# Mutational analysis of a minibinder against an ester cyclase

The starting design was a 93-residue helical minibinder, modelled with its third helix lying across a largely nonpolar patch of an ester cyclase from Alphaproteobacteria.

Target sequence: MTITENKKTLAAVLDNIWSKGDVASVDRYVHPTYTIFHDPGDPFDGQTLDLDGYKHRLITSRHPFPDQAFTVVDMIGEGDKVATSWTWQATHMADFPGFPASKKPVKMSGLTIYSFKDGKVCGHWQMVNRLGVYQQLQANAEHLQPGK

Starting binder: SDLRERARERLREALRRARRLLREAVESGEISESDADRFLRRMRRFLRSNGYDDFEDGPDGGDDDSFKAAYLLYIFVTLFAEYIELITEERRR

Predicted complex (target, then binder):
């Protein structure tokens, strides 16, 4: 697969699967063996998922943030890898542990290197500022139920 | 299934780490005992509403809600642990 083709596939992964939650399209874009090479704070960090596991992770991580959306800032490809910088925004709509649904916005950004095999994504290496998300969830909860 | 058990194992590891770090932060004065108790109560409440009892395994079966609880709690507990480490490290220099 060319770098241009891999970038198109990655854009569809970020938009159709992650931003829109289209579980049915996972089989089209995601390789049956998917390795999370690095994703600190994710329970499957350093592990390999099959398609069922990928789908369960997708559904579960989106549950508190059903309107989440990724915006690609940049994509850089070489060989079988595409690196992307992105921003993410959502509304906190379902209970997250320690934080009842606030209905307020949450934002984050990150950088992910995706690996490709047979024209499908087969893994990633990711850094995200999860502490910034935690601080936003905490601040939003304080405004929702002061003194609780 | 295997996926659910993998998530539960990671959650148990994260909870042990977070309890240790929380205890240390209370002893150092970074977090009050009442704030630590409030955090633990919120965490236990979430676990119970999802079939877990005091950080033990939840109900048996292929329940997607059980996987959801383990996955989201791991993320929360890990974020909390990182936050505690950050404020404690700044104090020690």
């Amino acid at each position: 697969m060319t770098i241009t083709e891999n970038k198109k596939t990655l854009a569809a992964v970020l938009d159709n699967i992650w931003s829109k939650g289209d579980v049915a399209s996972v089989d089209r874009y995601v390789h049956p063996t998917y390795t999370i090479f690095h994703d600190p704070g994710d329970p499957f960090d350093g592990q390999t998922l099959d398609l069922d596991g990928y789908k369960h992770r997708l559904i579960t991580s989106r549950h508190p943030f059903p309107d989440q959306a990724f915006t690609v800032v940049d994509m850089i490809g070489e060989g079988d890898k595409v690196a992307t910088s992105w921003t993410w925004q959502a509304t906190h709509m379902a209970d997250f542990p320690g934080f009842p649904a606030s209905k307020k916005p949450v934002k984050m950004s990150g950088l992910t290197i995706y690996s490709f095999k047979d024209g499908k994504v087969c893994g990633h290496w990711q850094m995200v500022n999860r502490l910034g998300v935690y601080q936003q969830l905490q601040a939003n909860a304080e405004h929702l139920q002061p003194g609780k | 299934s295997d996926l659910r058990e993998r998530a539960r194992e990671r959650l148990r590891e994260a909870l042990r780490r977070a309890r240790r770090l929380l205890r240390e932060a209370v002893e150092s004065g970074e977090i009050s005992e009442s704030d630590a108790d409030r955090f633990l109560r919120r965490m236990r409440r979430f676990l119970r509403s999802n079939g877990y009892d005091d950080f033990e395994d939840g109900p048996d079966g292929g329940d997607d809600d059980s996987f959801k609880a383990a996955y989201l709690l791991y993320i929360f507990v890990t974020l909390f642990a990182e936050y505690i480490e950050l404020i404690t490290e700044e104090r020690r220099r």

In binder helix 3, Phe67 and Tyr71 packed around target Phe44 and Thr60, Leu72 through Phe76 mostly met the target's Phe96–Phe99 loop, and Leu79 and Tyr83 reached target Tyr134. Binder helix 1 bordered target Pro43 and Phe44, and helix 2 touched target Pro97 and Gly98.

All structures and binding outcomes here were computed, not measured. Each step mutated the best binder so far, called the parent. Residues belong to the binder unless identified as the target's.

## 1. p.Glu9Arg + p.Leu72Ser + p.Ile75Arg

Glu9 had no steady target contact, Leu72 packed against target Thr60, Pro64, Phe96 and Pro97, and Ile75 met target Phe96. The variant scored far below the parent and was discarded. It had no reliable pose, plausibly because a small polar residue and a charged one replaced two central hydrophobic side chains.

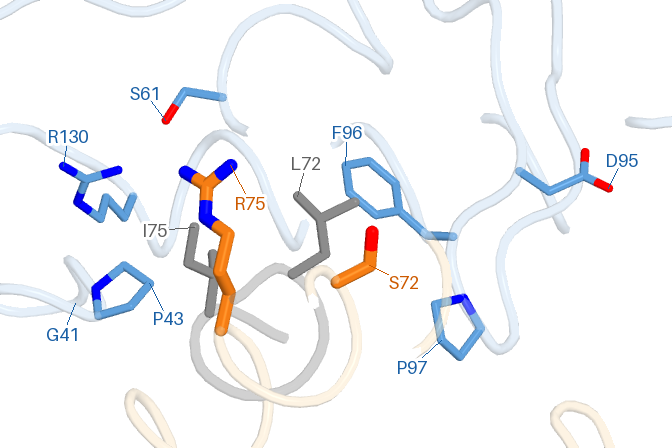
p.Leu72Ser and p.Ile75Arg near target Pro43, Phe96 and Pro97, with old side chains gray, new ones orange and target residues blue. In every panel, a dashed line is a polar contact in that particular model; only those that persist from model to model count as bonds in the text.

## 2. p.Phe46Thr + p.Tyr74Ile

Phe46 rested on target Pro97, and Tyr74 on target Gly41, Asp42 and Pro43. Computed binding went up, and the variant became the parent.

Thr46 touched target Pro97 and Gly98, while Ile74 kept only target Pro43. Arg42 gained hydrogen bonds to target Tyr134 and Gln138, and Asn50 reached target Pro97, although Tyr71 lost its hydrogen bonds to target Asp42 and Arg57. Smaller side chains may have let the helices settle differently, but neither mutation was tested alone.

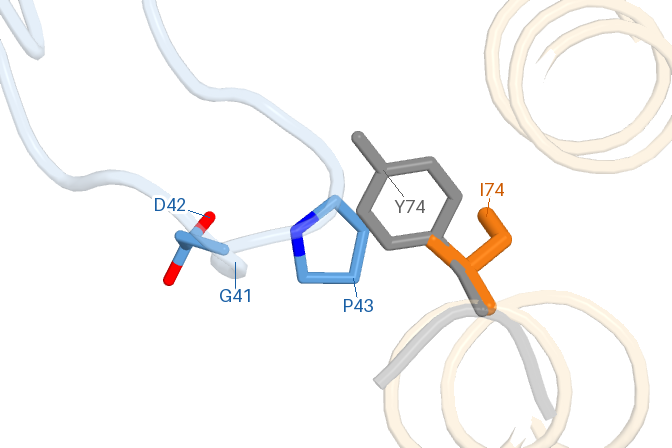
p.Tyr74Ile beside target Gly41, Asp42 and Pro43.

## 3. p.Asn50Trp

Asn50, in helix 2, packed against target Pro97. The mutant was predicted to bind far worse and was dropped. No dependable complex emerged, suggesting that this parent did not readily accommodate the large indole ring.

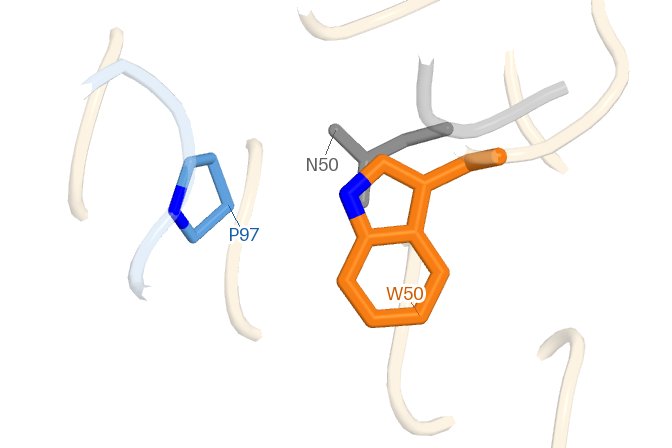
p.Asn50Trp next to target Pro97.

## 4. p.Ile75Thr + p.Phe80Asp

Ile75 contacted target Pro43 and Phe96, whereas Phe80 only grazed target Tyr134. Computed binding fell sharply, so the parent stayed. The model could not place the variant with confidence. Both mutations made helix 3 more polar, which may have weakened the interface or the binder's own packing.

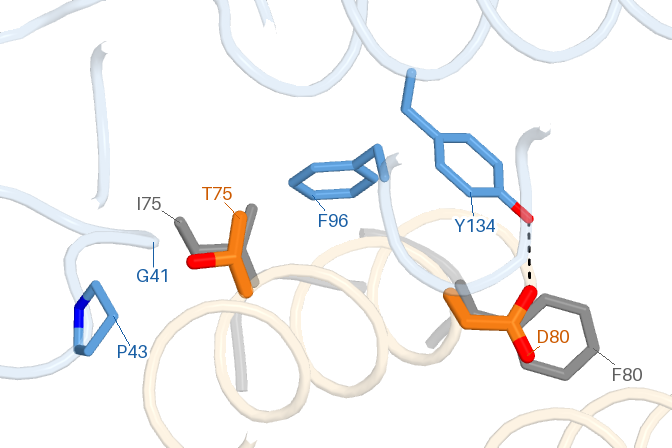
p.Ile75Thr and p.Phe80Asp with target Pro43, Phe96 and Tyr134.

## 5. p.Lys68Leu + p.Leu73Ile + p.Phe76Leu

Lys68 lay against target Thr60, Leu73 against target Pro97, and Phe76 across target Pro97, Gly98 and Phe99. This combination scored far below the parent and was rejected. Its pose was uncertain. Since all three replacements were hydrophobic, shape may have mattered, particularly the flat ring lost at position 76.

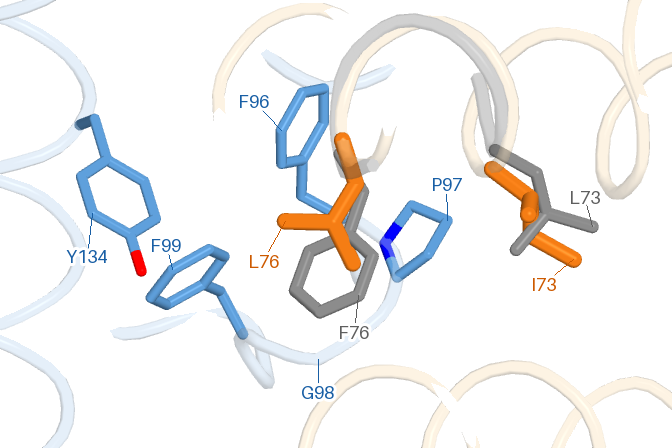
p.Phe76Leu and p.Leu73Ile along target Phe96, Pro97, Gly98 and Phe99.

## 6. p.Arg42Phe + p.Leu72His + p.Arg91Asn

Arg42 hydrogen-bonded to target Tyr134, Gln138 and the Gly98 backbone. Leu72 packed on target Thr60, Phe96 and Pro97, and Arg91 had no lasting contact. Computed binding was essentially unchanged, and the parent was kept.

Phe42 lay on target Gly98. His72 retained the leucine's contacts, added target Pro64 and hydrogen-bonded to the target Thr60 backbone, while Asn91 stayed clear. Asn50 lost target Pro97 and Phe76 lost target Phe99, so gains and losses may have cancelled.

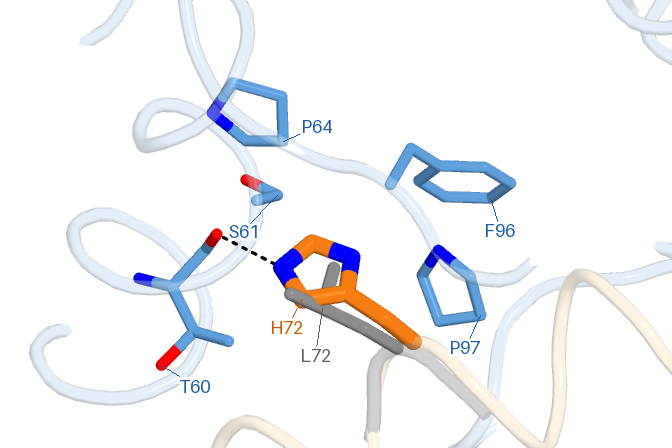
p.Leu72His among target Thr60, Pro64, Phe96 and Pro97.

## 7. p.Arg42Phe

Here only Arg42, with its hydrogen bonds to target Gly98, Tyr134 and Gln138, was replaced. The mutant was predicted to bind better and was carried forward.

Phe42 packed against target Gly98, Phe99 and Leu144. Leu72 gained target Pro64 and Phe76 gained target Phe96 and Tyr134, although Asn50 left target Pro97. Covering nonpolar surface apparently outweighed the hydrogen bonds, for which water competes. The other two mutations in step 6 had evidently offset this benefit.

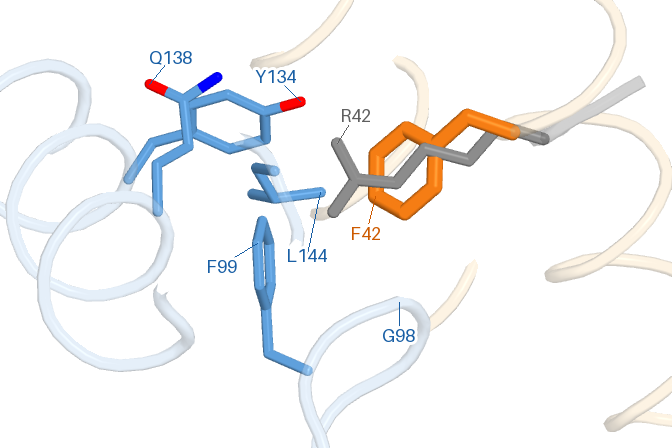
p.Arg42Phe with target Gly98, Phe99, Tyr134, Gln138 and Leu144.

## 8. p.Phe42Leu + p.Tyr71Phe + p.Phe80Ile

Phe42 covered target Gly98, Phe99 and Leu144; Tyr71 sat among target Pro43, Phe44, Arg57, Thr60 and Ser61; Phe80 brushed target Tyr134. Computed binding went down steeply, and the variant was set aside. No convincing pose was found. The loss of two aromatic rings, of the Tyr71 hydroxyl, or of both could have been responsible.

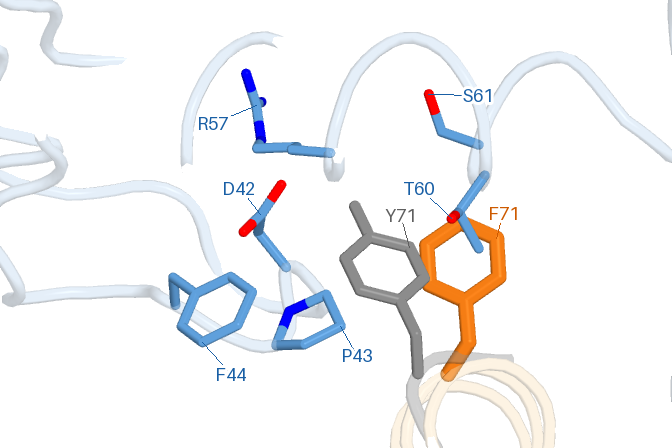
p.Tyr71Phe, overlaid on the parent's pose, with target Pro43, Phe44, Arg57, Thr60 and Ser61.

## 9. p.Leu72Phe + p.Thr78Ser + p.Tyr83His

Leu72 contacted target Thr60, Pro64, Phe96 and Pro97, Thr78 skimmed target Gly41, and Tyr83 met target Tyr134 and Gln138. The variant scored far below the parent, which was retained.

Phe72 added target Ser61, Ser78 still skimmed target Gly41, and His83 kept only target Tyr134. Thr46 lost target Gly98 and Phe76 lost target Phe96. The bulkier residue at 72 may have pushed the target loop away, though these modest shifts did not fully explain the drop.

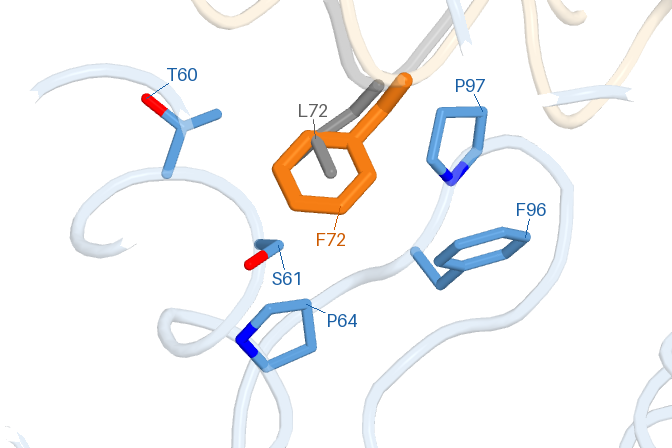
p.Leu72Phe among target Thr60, Ser61, Pro64, Phe96 and Pro97.

## 10. p.Arg10Met + p.Tyr71Phe + p.Leu79Arg + p.Glu82Phe

Arg10 hydrogen-bonded to the backbone of target Pro43 and Asp45, and Tyr71 occupied its site by target Phe44 and Arg57. Leu79 packed on target Arg130 and Tyr134, while Glu82 hardly reached target Leu131. Predicted binding was far worse, and the variant was abandoned.

It lacked a trustworthy pose. Methionine cannot reproduce arginine's hydrogen bonds, and Arg79 may have repelled target Arg130, but no single cause was isolated.

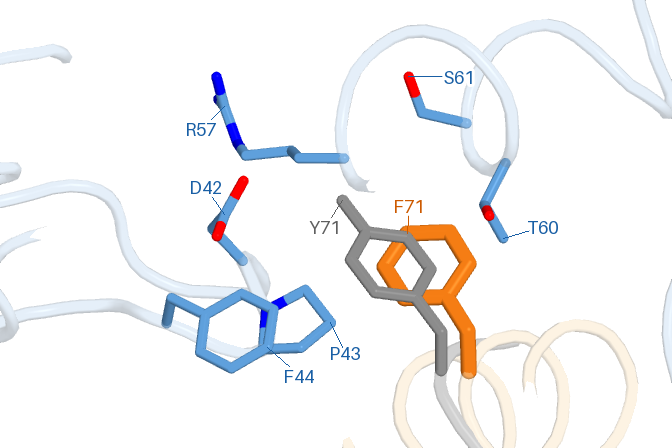
p.Tyr71Phe, superimposed on the parent's pose, near target Asp42, Phe44, Arg57 and Ser61.

## 11. p.Ala7Leu + p.Leu72His + p.Thr78Ser + p.Leu79Met

Ala7 and Thr78 lightly touched target Phe44 and Gly41, respectively. Leu72 lay between target Thr60 and Pro97, and Leu79 against target Arg130 and Tyr134. The variant scored above the parent and replaced it.

Leu7 packed on target Pro43 and Phe44, and Met79 extended to target Phe96. His72 preserved the packing and hydrogen-bonded to the target Thr60 backbone, Ser78 changed little, and Arg10 gained a bond to the target Asp42 backbone. Fuller nonpolar coverage probably helped, although the credit could not be divided.

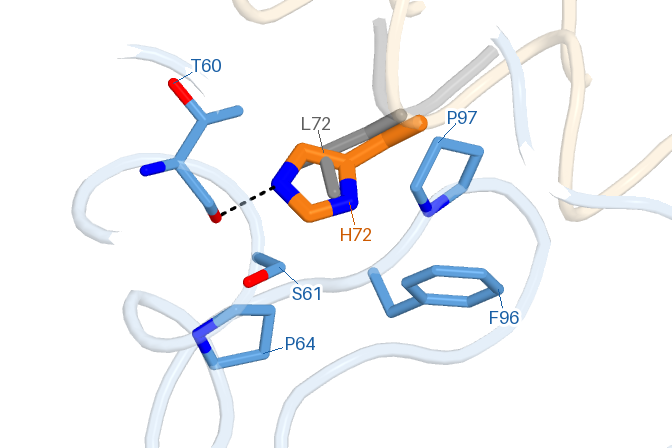
p.Leu72His with target Thr60, Ser61, Pro64, Phe96 and Pro97.

## 12. p.Tyr71Ile + p.Glu82Ala

Tyr71 spanned target Pro43, Phe44, Arg57, Thr60 and Ser61, while Glu82 was marginally in contact with target Arg130 and Leu131. Computed binding dropped heavily, leaving the parent in place. The complex could not be modelled reliably. Isoleucine lacks tyrosine's reach and polar tip, and with steps 8 and 10 this suggested a preference for tyrosine.

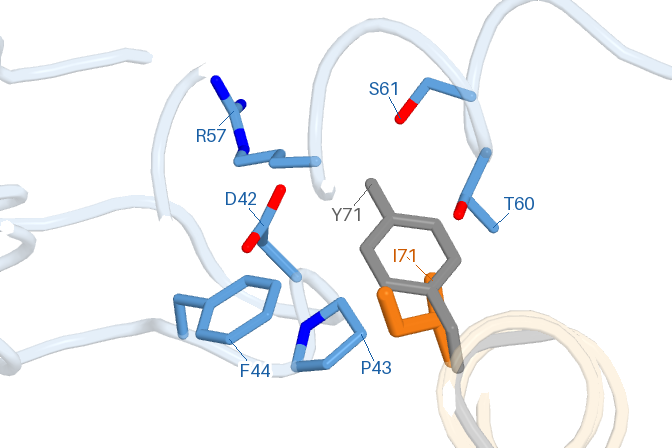
p.Tyr71Ile amid target Pro43, Phe44, Arg57, Thr60 and Ser61.

## 13. p.Asn50Trp + p.His72Ser + p.Ile84Val

Asn50 touched target Pro97, His72 bridged target Thr60, Pro64, Phe96 and Pro97, and Ile84 had no steady contact. The variant was predicted to bind much worse and was not kept. Its placement was unresolved. Serine was probably too small to fill the site at 72, although Trp50 may also have contributed.

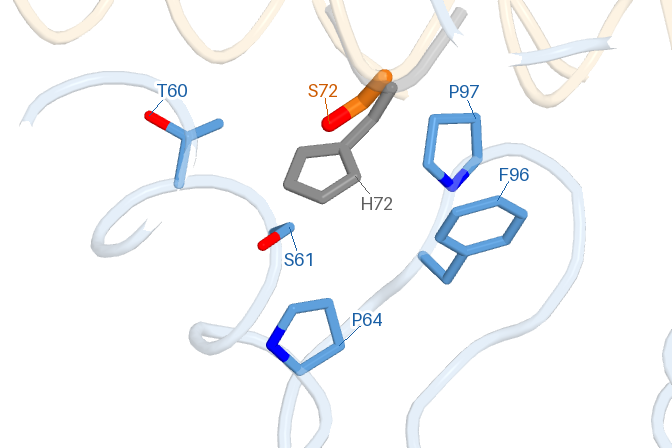
p.His72Ser, laid onto the parent's pose, with target Thr60, Pro64, Phe96 and Pro97.

## 14. p.Leu40Arg + p.Asn50Trp + p.Leu86Glu

Leu40 had no regular target contact, Asn50 met target Pro97, and Leu86 met target Leu131. Computed binding went up, making this variant the parent.

Trp50 spread over target Asp95, Phe96 and Pro97, Glu86 still packed on target Leu131, and Arg40 stayed off the interface. An indole stacks well on proline and backbone, but given steps 3 and 13, any benefit seemed to depend on the surrounding sequence. The contacts did not reveal why.

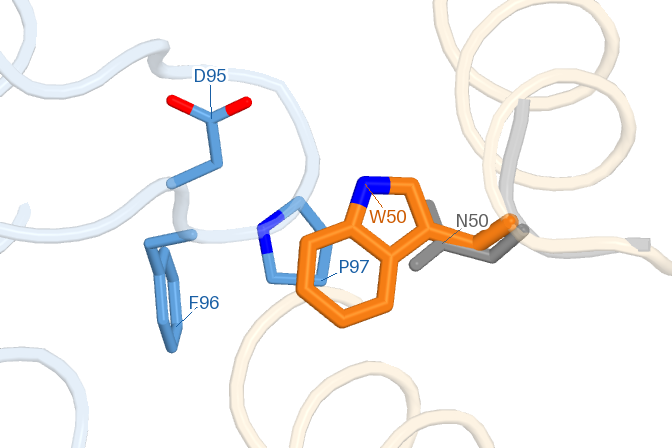
p.Asn50Trp over target Asp95, Phe96 and Pro97.

## 15. p.Glu27Arg

Glu27, in helix 1, had no steady contact with the target. The mutant scored about level with the parent and was not adopted. Arg27 made no lasting contact either, so the charge reversal was probably too remote to matter.

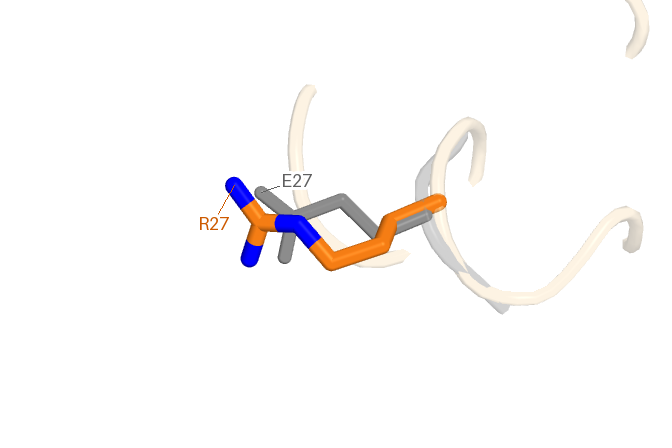
p.Glu27Arg, with no target residue close enough to be drawn.

## 16. p.Leu73Glu

Leu73 packed against target Pro97. Predicted binding became far worse, and the leucine was retained. The mutant had no credible pose. Burying a carboxylate against a proline ring is costly, and the leucine may also have supported the binder's fold.

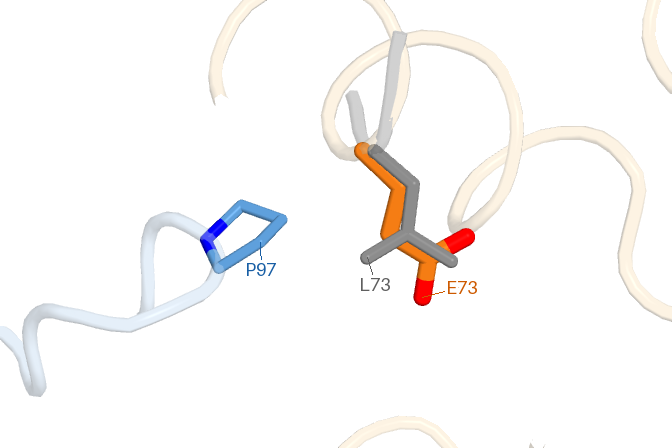
p.Leu73Glu beside target Pro97.

## 17. p.Glu5Arg + p.Arg23Glu + p.Met43Leu

Glu5 and Arg23 in helix 1 and Met43 in helix 2 all lacked steady target contacts. The variant scored above the parent and was adopted. The new residues stayed off the target too, so contacts did not explain the gain; an effect on the binder's own fold was possible.

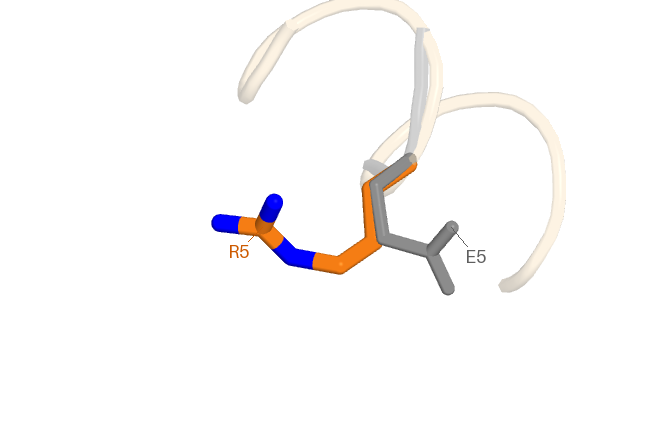
p.Glu5Arg, with no target residue within drawing range.

## 18. p.Asp64Glu + p.Lys68Tyr + p.Glu82Leu + p.Glu86Leu

Asp64 grazed target His56, and Lys68 packed on target Thr60 and His63. Glu82 hydrogen-bonded to the backbone of target Leu131, which Glu86 also touched. Computed binding held roughly steady, and the parent remained.

Glu64 lost contact, while Tyr68 kept the lysine's packing and hydrogen-bonded to target His63. Leu82 traded its predecessor's hydrogen bond for packing on target Arg130 and Leu131, and Leu86 stayed on target Leu131. These peripheral exchanges may have balanced out.

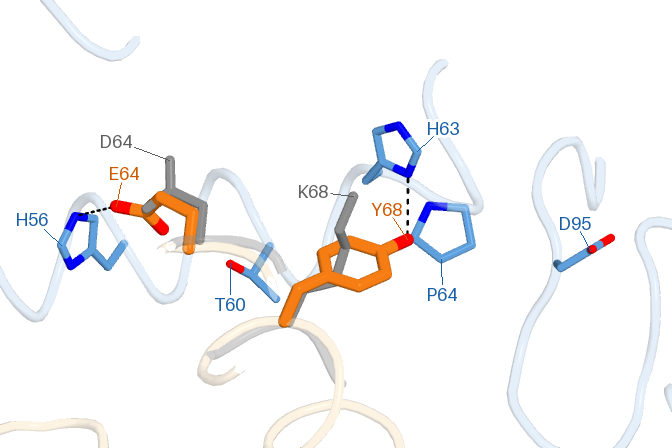
p.Lys68Tyr and p.Asp64Glu near target His56, Thr60 and His63.

## Final design

The best design came from step 17 and carried the mutations of steps 2, 7, 11, 14 and 17. It was predicted to bind far better than the start, with a confidently modelled interface.

Final binder: SDLRRRLRERLREALRRARRLLEEAVESGEISESDADRFRRFLRRTLRSWGYDDFEDGPDGGDDDSFKAAYHLIIFVSMFAEYIEEITEERRR

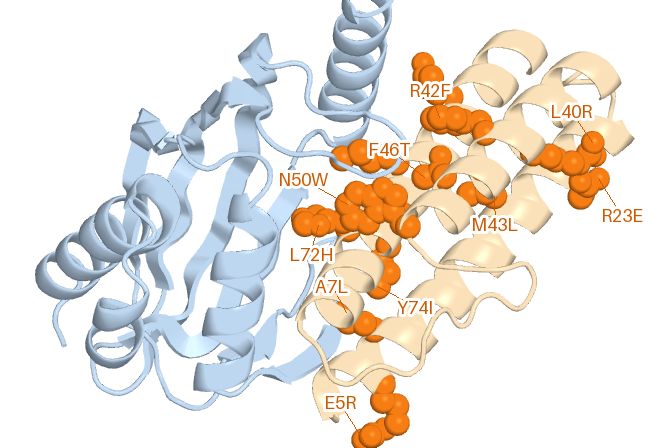
The final complex, with the target pale blue, the binder pale orange and side chains differing from the start as orange spheres.

## What the predictions favored

The predictions favored a mostly hydrophobic helix 3 covering target Pro43, Phe44, Thr60 and the Phe96–Phe99 loop. Phe67 and Tyr71 anchored one side, with nonpolar Leu73, Ile74 and Ile75 and aromatic Phe76 in the middle. Position 72 suited a medium-sized leucine or histidine, the latter able to bond to the target backbone. Met79 and Tyr83 covered target Tyr134.

In helix 2, phenylalanine was preferred to arginine at 42, alongside a small Thr46 and, only in a suitable background, Trp50. In helix 1, Leu3 and Leu7 packed on target Phe44, while Arg6 and Arg10 hydrogen-bonded to the neighboring target backbone.

The clearest thing to avoid was a negative charge at 73. Variants that replaced Tyr71, put serine or phenylalanine at 72, made 75 polar, shrank Phe76, replaced Phe80 or placed arginine at 79 also scored far lower, though always alongside other mutations. Extra hydrophobicity at peripheral positions 68, 82 and 86 brought no net predicted gain.